# A nanobody on the helix and strands of a DUF7689 protein

The target is a bacterial protein containing a DUF7689 domain, and our sequence may be just one domain of it. The site combines a helical stretch near the N terminus with several strands and adjoining loops.

The target sequence: MESLVEVFGGLDYEPCGNNGLESGFEKIALYERDGRFEHAALQTSTGRWRSKMGEGPVIEHPSPESLADGMYGNPTILMRRRRG

The starting nanobody: QVQLQESGGGLVQAGSSLRLACAATGSVSDLLVSGWYRQAPGKQRGMVAIIDANGVTDYADSVKGRFTISRDNAKNTVYLQMNSLKPEDTATYYCHALYLEEDGGEPFLASYWGQGTQVTVSS

Numbering runs sequentially along each chain, with no antibody scheme. Every effect comes from comparing predicted structures, so neither the structures nor the outcomes are measured.

At the start, the nanobody's CDR1 and CDR2 loops lie against the target's helix around Val7, Phe8, Gly10 and Leu11. CDR3 covers target Ala40 to Leu42 and pairs its backbone with target Lys52 and Gly54. Each trial swaps binder residues in the best design so far, which we call the template.

## The edges of the site

We begin in CDR2 with arginine in place of Asn54, which hydrogen-bonds to the backbone of target Gly10. The swap is predicted to weaken binding sharply. Arginine keeps that bond and packs on the glycine, but binder Asp52 loses target Leu11, and binder Val56 loses Gly10. The long side chain probably unsettles a loop that sits close to the helix.

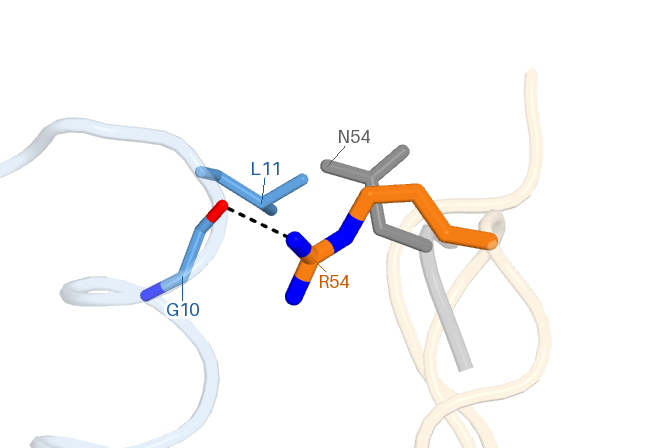
Arginine in place of Asn54 beside target Gly10 and Leu11, with the old side chain gray, the new one orange and target residues blue. The close-ups each come from a single predicted structure, whose polar contacts are dashed; some don't hold up in repeat predictions, and the text doesn't count them.

Next comes arginine in place of Asp30, a CDR1 residue with no lasting target contact. The ranking is essentially unchanged, and the template stays. The new positive charge lands near target Arg81, yet any repulsion seems to matter little at this edge.

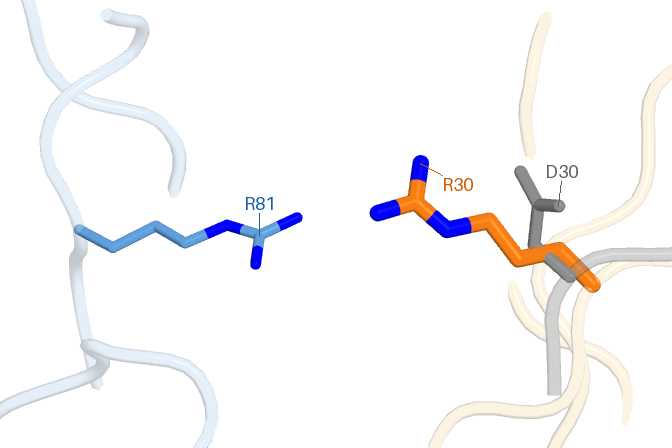
Arginine in place of Asp30, with target Arg81.

## CDR3 and the strands

Now take isoleucine in place of Phe108, whose ring rests on target Arg50, Ser51, Lys52 and Val58. This design ranks lower. Isoleucine misses Lys52, and binder Gln1 loses its hydrogen bond to that lysine too. A broad ring likely covers the long stems of arginine and lysine better than a short, branched side chain.

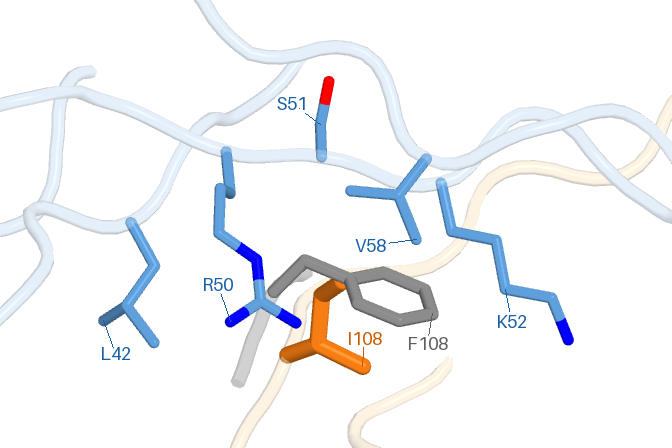
Isoleucine in place of Phe108, with target Leu42, Arg50, Ser51, Lys52 and Val58.

The following trial combines leucine in place of Phe108 with arginine in place of Asn54, changing the ring on the strand and the partner of target Gly10. Together they are expected to hurt badly, and no reliable binding arrangement emerges. Arginine was already costly alone, so we learn little about leucine.

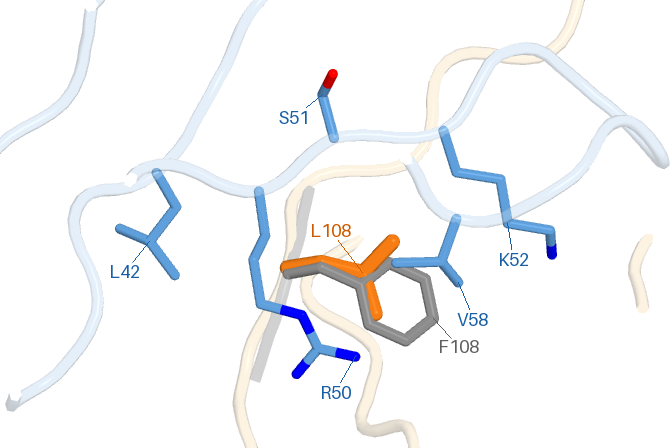
Leucine in place of Phe108, with target Leu42, Arg50, Ser51, Lys52 and Val58.

Consider glutamate in place of Asp103, with alanine in place of Leu109. The aspartate forms a salt bridge with target Arg50, while the leucine packs on target Ile28 and Ala40 to Leu42. The pair is predicted to strengthen binding and becomes the template.

Glu103 keeps the bridge and adds a hydrogen bond from its backbone to Arg50. Ala109 gives up Ile28 but pairs its backbone with target Arg50 as well as Lys52, and binder Glu106 now bonds to the backbone of target Ser45. Perhaps a smaller side chain lets the backbones settle together, though we cannot divide the credit between the swaps.

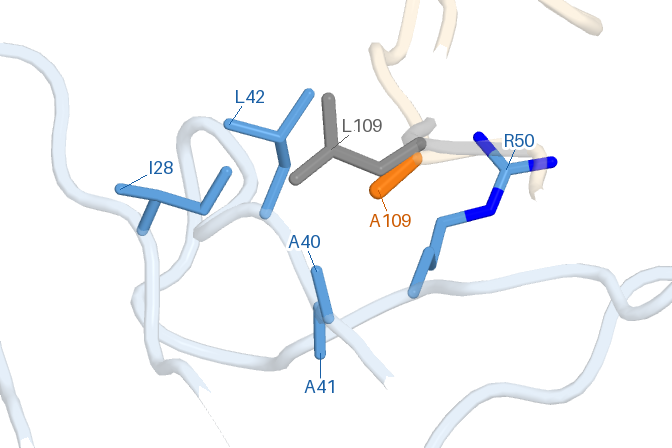
Alanine in place of Leu109, with target Ile28, Ala40, Ala41, Leu42 and Arg50.

On this template we try phenylalanine in place of Ala109, which sits on target Ala40 to Leu42, and isoleucine in place of Val33, which touches target Val7 and Phe8. The result ranks far lower. Phe109 reaches target Ile28 but loses the backbone pairing with Arg50, while Ile33 only grazes target Leu4. Bulk at 109 may hold the strands apart, although the lost helix packing could also be responsible.

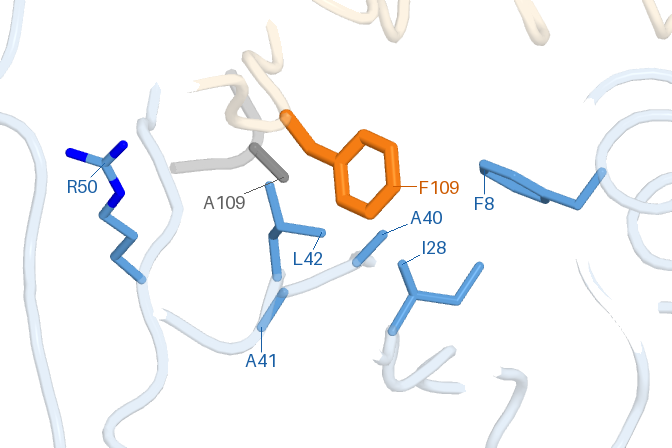
Phenylalanine in place of Ala109, with target Phe8, Ile28, Ala40, Ala41, Leu42 and Arg50.

Then we have glutamine in place of Glu103, the partner of target Arg50, and leucine in place of Pro107, which packs on target Thr44. These swaps are predicted to impair binding severely. Gln103 loses both links to Arg50 and rests on target Val58, while Leu107 makes only glancing contacts. Losing the charge, the proline's rigidity or both could explain it.

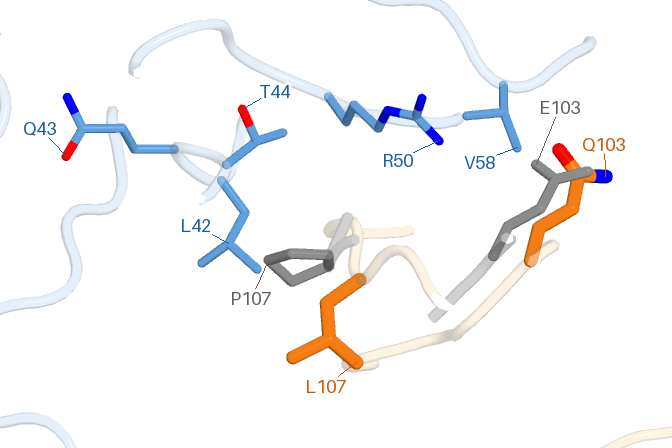
Glutamine in place of Glu103 and leucine in place of Pro107, with target Leu42, Gln43, Thr44, Arg50 and Val58.

## Around the helix

In CDR2, we put lysine in place of Val56, which lies on target Gly10. No real change in binding is predicted, so the swap is not kept. Lysine still touches Gly10, and it packs on target Glu6 and bonds to its backbone. Such an exposed bond may offer little over a bond to water.

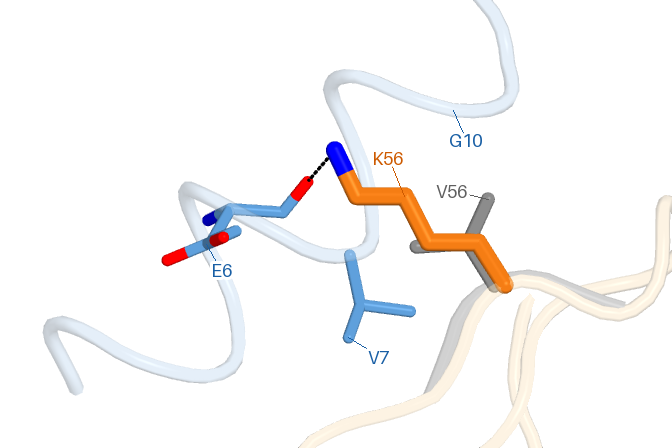
Lysine in place of Val56, with target Glu6, Val7 and Gly10.

What about isoleucine in place of Val56, over target Gly10, together with phenylalanine in place of Leu32, against target Leu11? The design ranks level with the template, which stays. Ile56 keeps its contact, and Phe32 spreads across target Phe8, Leu11, Tyr13 and Leu42. The contacts do not explain why this wider packing earns nothing.

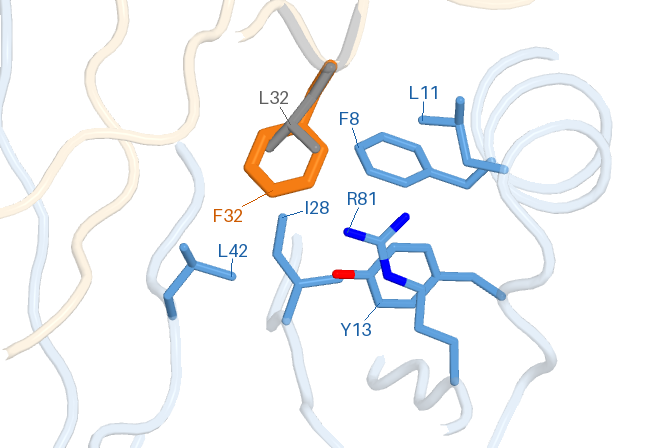
Phenylalanine in place of Leu32, with target Phe8, Leu11, Tyr13, Ile28, Leu42 and Arg81.

## The flanks of CDR3 and the CDR2 contact

This trial pairs phenylalanine in place of Thr57, which just brushes target Val7, with glycine in place of Ser111, which packs on target Met53 and pairs its backbone with Lys52 and Gly54. The combination is expected to help, and both swaps enter the template. Phe57 remains marginal. Gly111 loses Met53 but keeps the backbone bonds, and binder Ala110 now packs on target Lys52. Removing a side chain may ease the fit, but neither swap is tested alone.

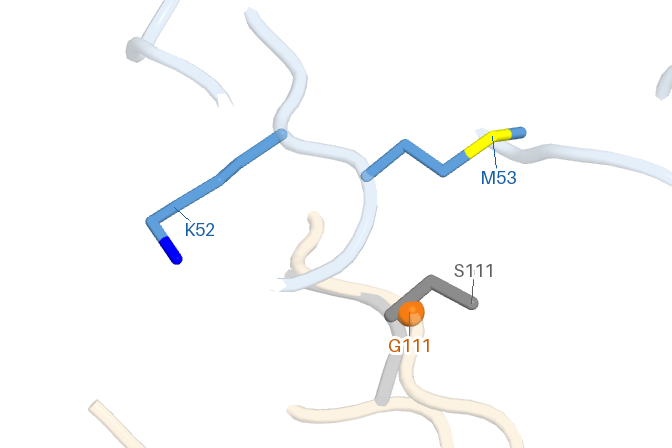
Glycine in place of Ser111, with target Lys52 and Met53.

Next is isoleucine in place of Leu100, which touches target Leu42, with phenylalanine in place of Glu106, which packs on target Thr44 and Arg50 and hydrogen-bonds to Ser45. Binding is predicted to weaken. Ile100 makes only faint contacts, and Phe106 retains just Arg50. Its side chain cannot replace glutamate's hydrogen bonding, a plausible part of the loss.

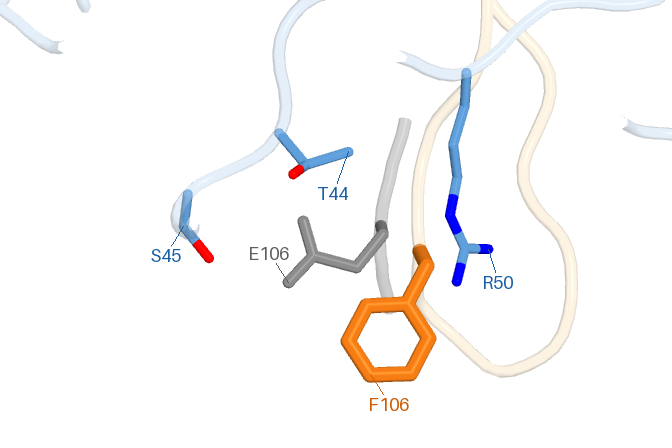
Phenylalanine in place of Glu106, with target Thr44, Ser45 and Arg50.

Now comes glutamate in place of Asp52, which sits on target Val7, Gly10 and Leu11, plus serine in place of Gly111, which is paired with target Lys52 and Gly54. The design ranks much lower. Both positions keep their contacts, although binder Val33 loses target Val7. Crowding at either spot is possible, but the contacts hardly account for so large a drop.

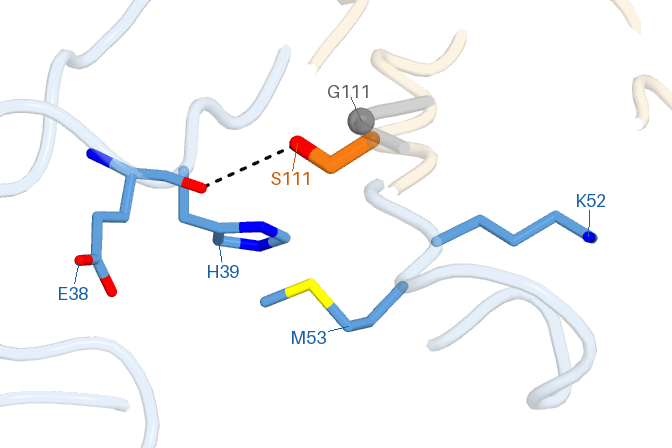
Serine in place of Gly111, with target Glu38, His39, Lys52 and Met53.

Another trial uses proline in place of Asp52, on that same helix patch, and glutamate in place of Asp58, which hydrogen-bonds to target Ser3 and lies near Glu6. The pair is expected to hurt considerably. Pro52 holds only target Val7, and Glu58 packs on Ser3 and Val7 without the hydrogen bond. Either change could loosen CDR2's hold on the helix.

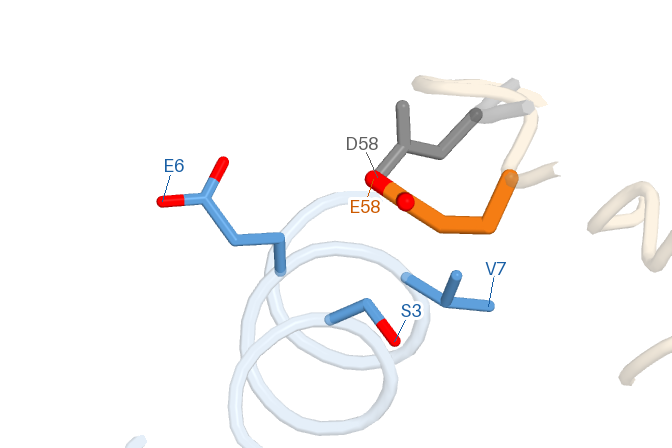
Glutamate in place of Asp58, with target Ser3, Glu6 and Val7.

We then put phenylalanine in place of Asp52, over target Val7, Gly10 and Leu11, and tyrosine in place of Glu106, the partner of target Ser45. This ranks far below the template. The prediction finds no dependable placement, so we cannot tell which ring is the obstacle.

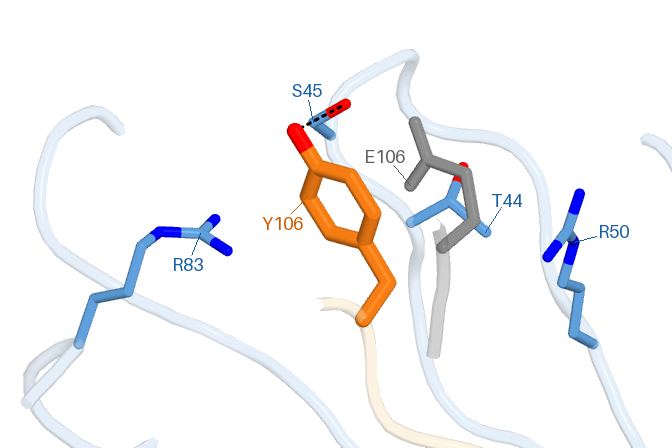
Tyrosine in place of Glu106, with target Thr44, Ser45, Arg50 and Arg83.

## Along CDR3 and across to the helix

Here is a single swap, proline in place of Leu100, the residue packed on target Leu42. It is predicted to improve binding, and we carry it forward. Proline itself scarcely touches Leu42. Elsewhere, binder Val33 trades target Val7 for Phe37, binder Tyr37 bonds to the backbone of that phenylalanine, and the backbone of binder Arg45 bonds to target Arg36. The benefit is probably indirect, with proline restraining CDR3 in a shape that seats the framework well.

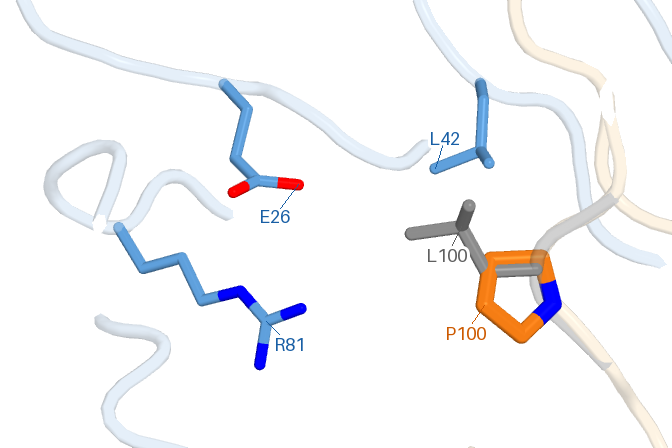
Proline in place of Leu100, with target Glu26, Leu42 and Arg81.

We follow with tyrosine in place of Glu103, whose backbone bonds to target Arg50. Predicted binding is much weaker. That bond survives, but the three contacts just gained with target Phe37 and Arg36 disappear. An acid near Arg50 may help position the whole loop, even though this template shows no steady salt bridge there.

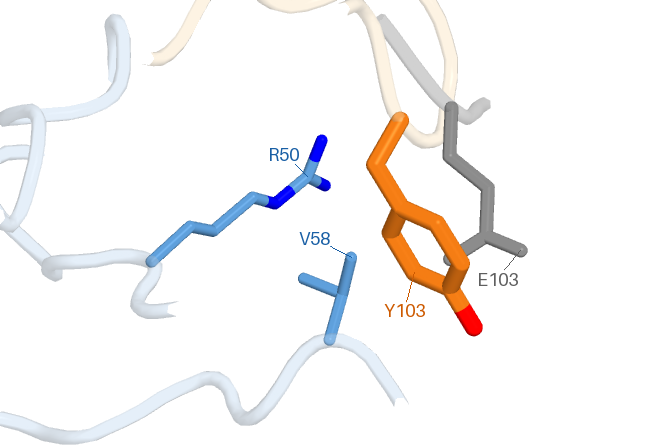
Tyrosine in place of Glu103, with target Arg50 and Val58.

Consider arginine in place of Gly111, where the binder's backbone pairs with target Lys52 and Gly54. The ranking falls steeply, and the complex has no trustworthy arrangement. Most likely, a position that accommodates glycine or serine has too little room for arginine.

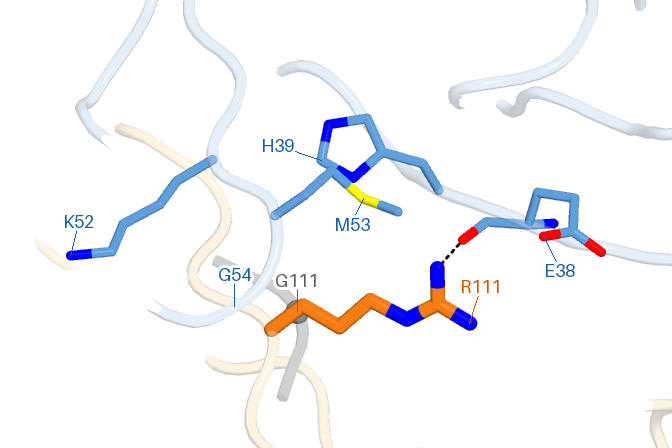
Arginine in place of Gly111, with target Glu38, His39, Lys52, Met53 and Gly54.

Back in CDR2, we try isoleucine in place of Asp52, on target Val7, Gly10 and Leu11, and tyrosine in place of Asn54, bonded to the Gly10 backbone. These are expected to hurt, and the template stays. Ile52 keeps the same partners, while Tyr54 exchanges the hydrogen bond for packing on target Leu11. As with arginine at 54, binder Val56 loses Gly10, again suggesting that bulk displaces the loop.

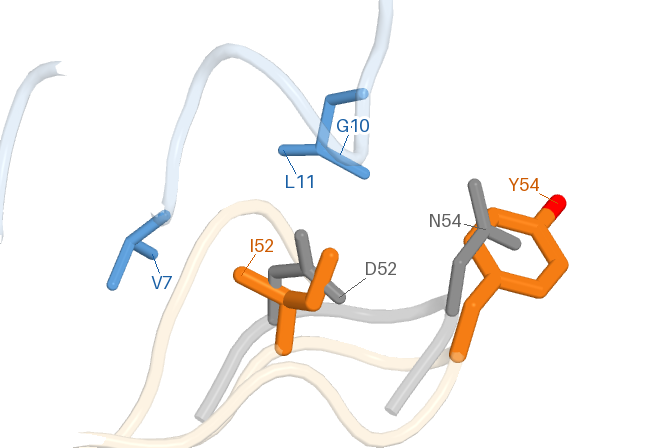
Isoleucine in place of Asp52 and tyrosine in place of Asn54, with target Val7, Gly10 and Leu11.

## What the target wants

The best design carries Phe57, Pro100, Glu103, Ala109 and Gly111. It ranks far above the starting nanobody, and its interface is predicted with confidence.

Its sequence: QVQLQESGGGLVQAGSSLRLACAATGSVSDLLVSGWYRQAPGKQRGMVAIIDANGVFDYADSVKGRFTISRDNAKNTVYLQMNSLKPEDTATYYCHALYPEEEGGEPFAAGYWGQGTQVTVSS

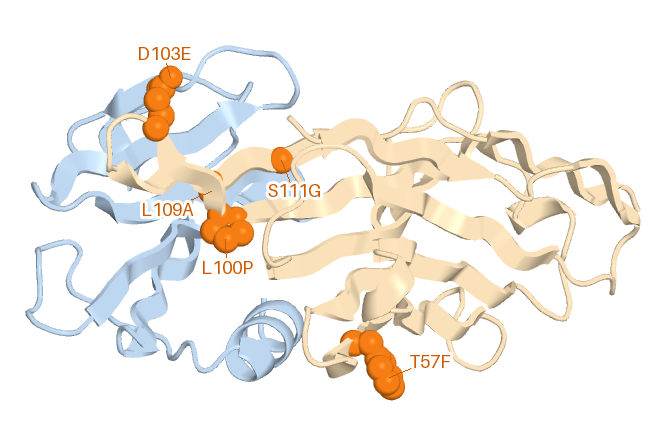
The whole final complex, with the target pale blue, the binder pale orange and side chains that differ from the start as orange spheres.

The predictions favor a CDR3 whose backbone pairs closely with target Arg50, Lys52 and Gly54. That suggests small residues at binder positions 109 and 111, an aromatic ring at 108, and proline at 100, probably to shape the loop. They also favor glutamate at 103 beside target Arg50 and at 106 beside target Ser45, though the evidence for 106 comes only from paired swaps.

On the helix, they favor compact polar residues, with binder Asn54 at the backbone of target Gly10, Asp52 nearby and Asp58 at target Ser3. The two aspartates were only ever changed alongside other residues. Binder positions 30, 32 and 56 appear tolerant, but their extra contacts bring no predicted gain. What the predictions counsel against is bulk at 54 and 111, and probably at 109, along with giving up the ring at 108 or the acids facing Arg50 and Ser45.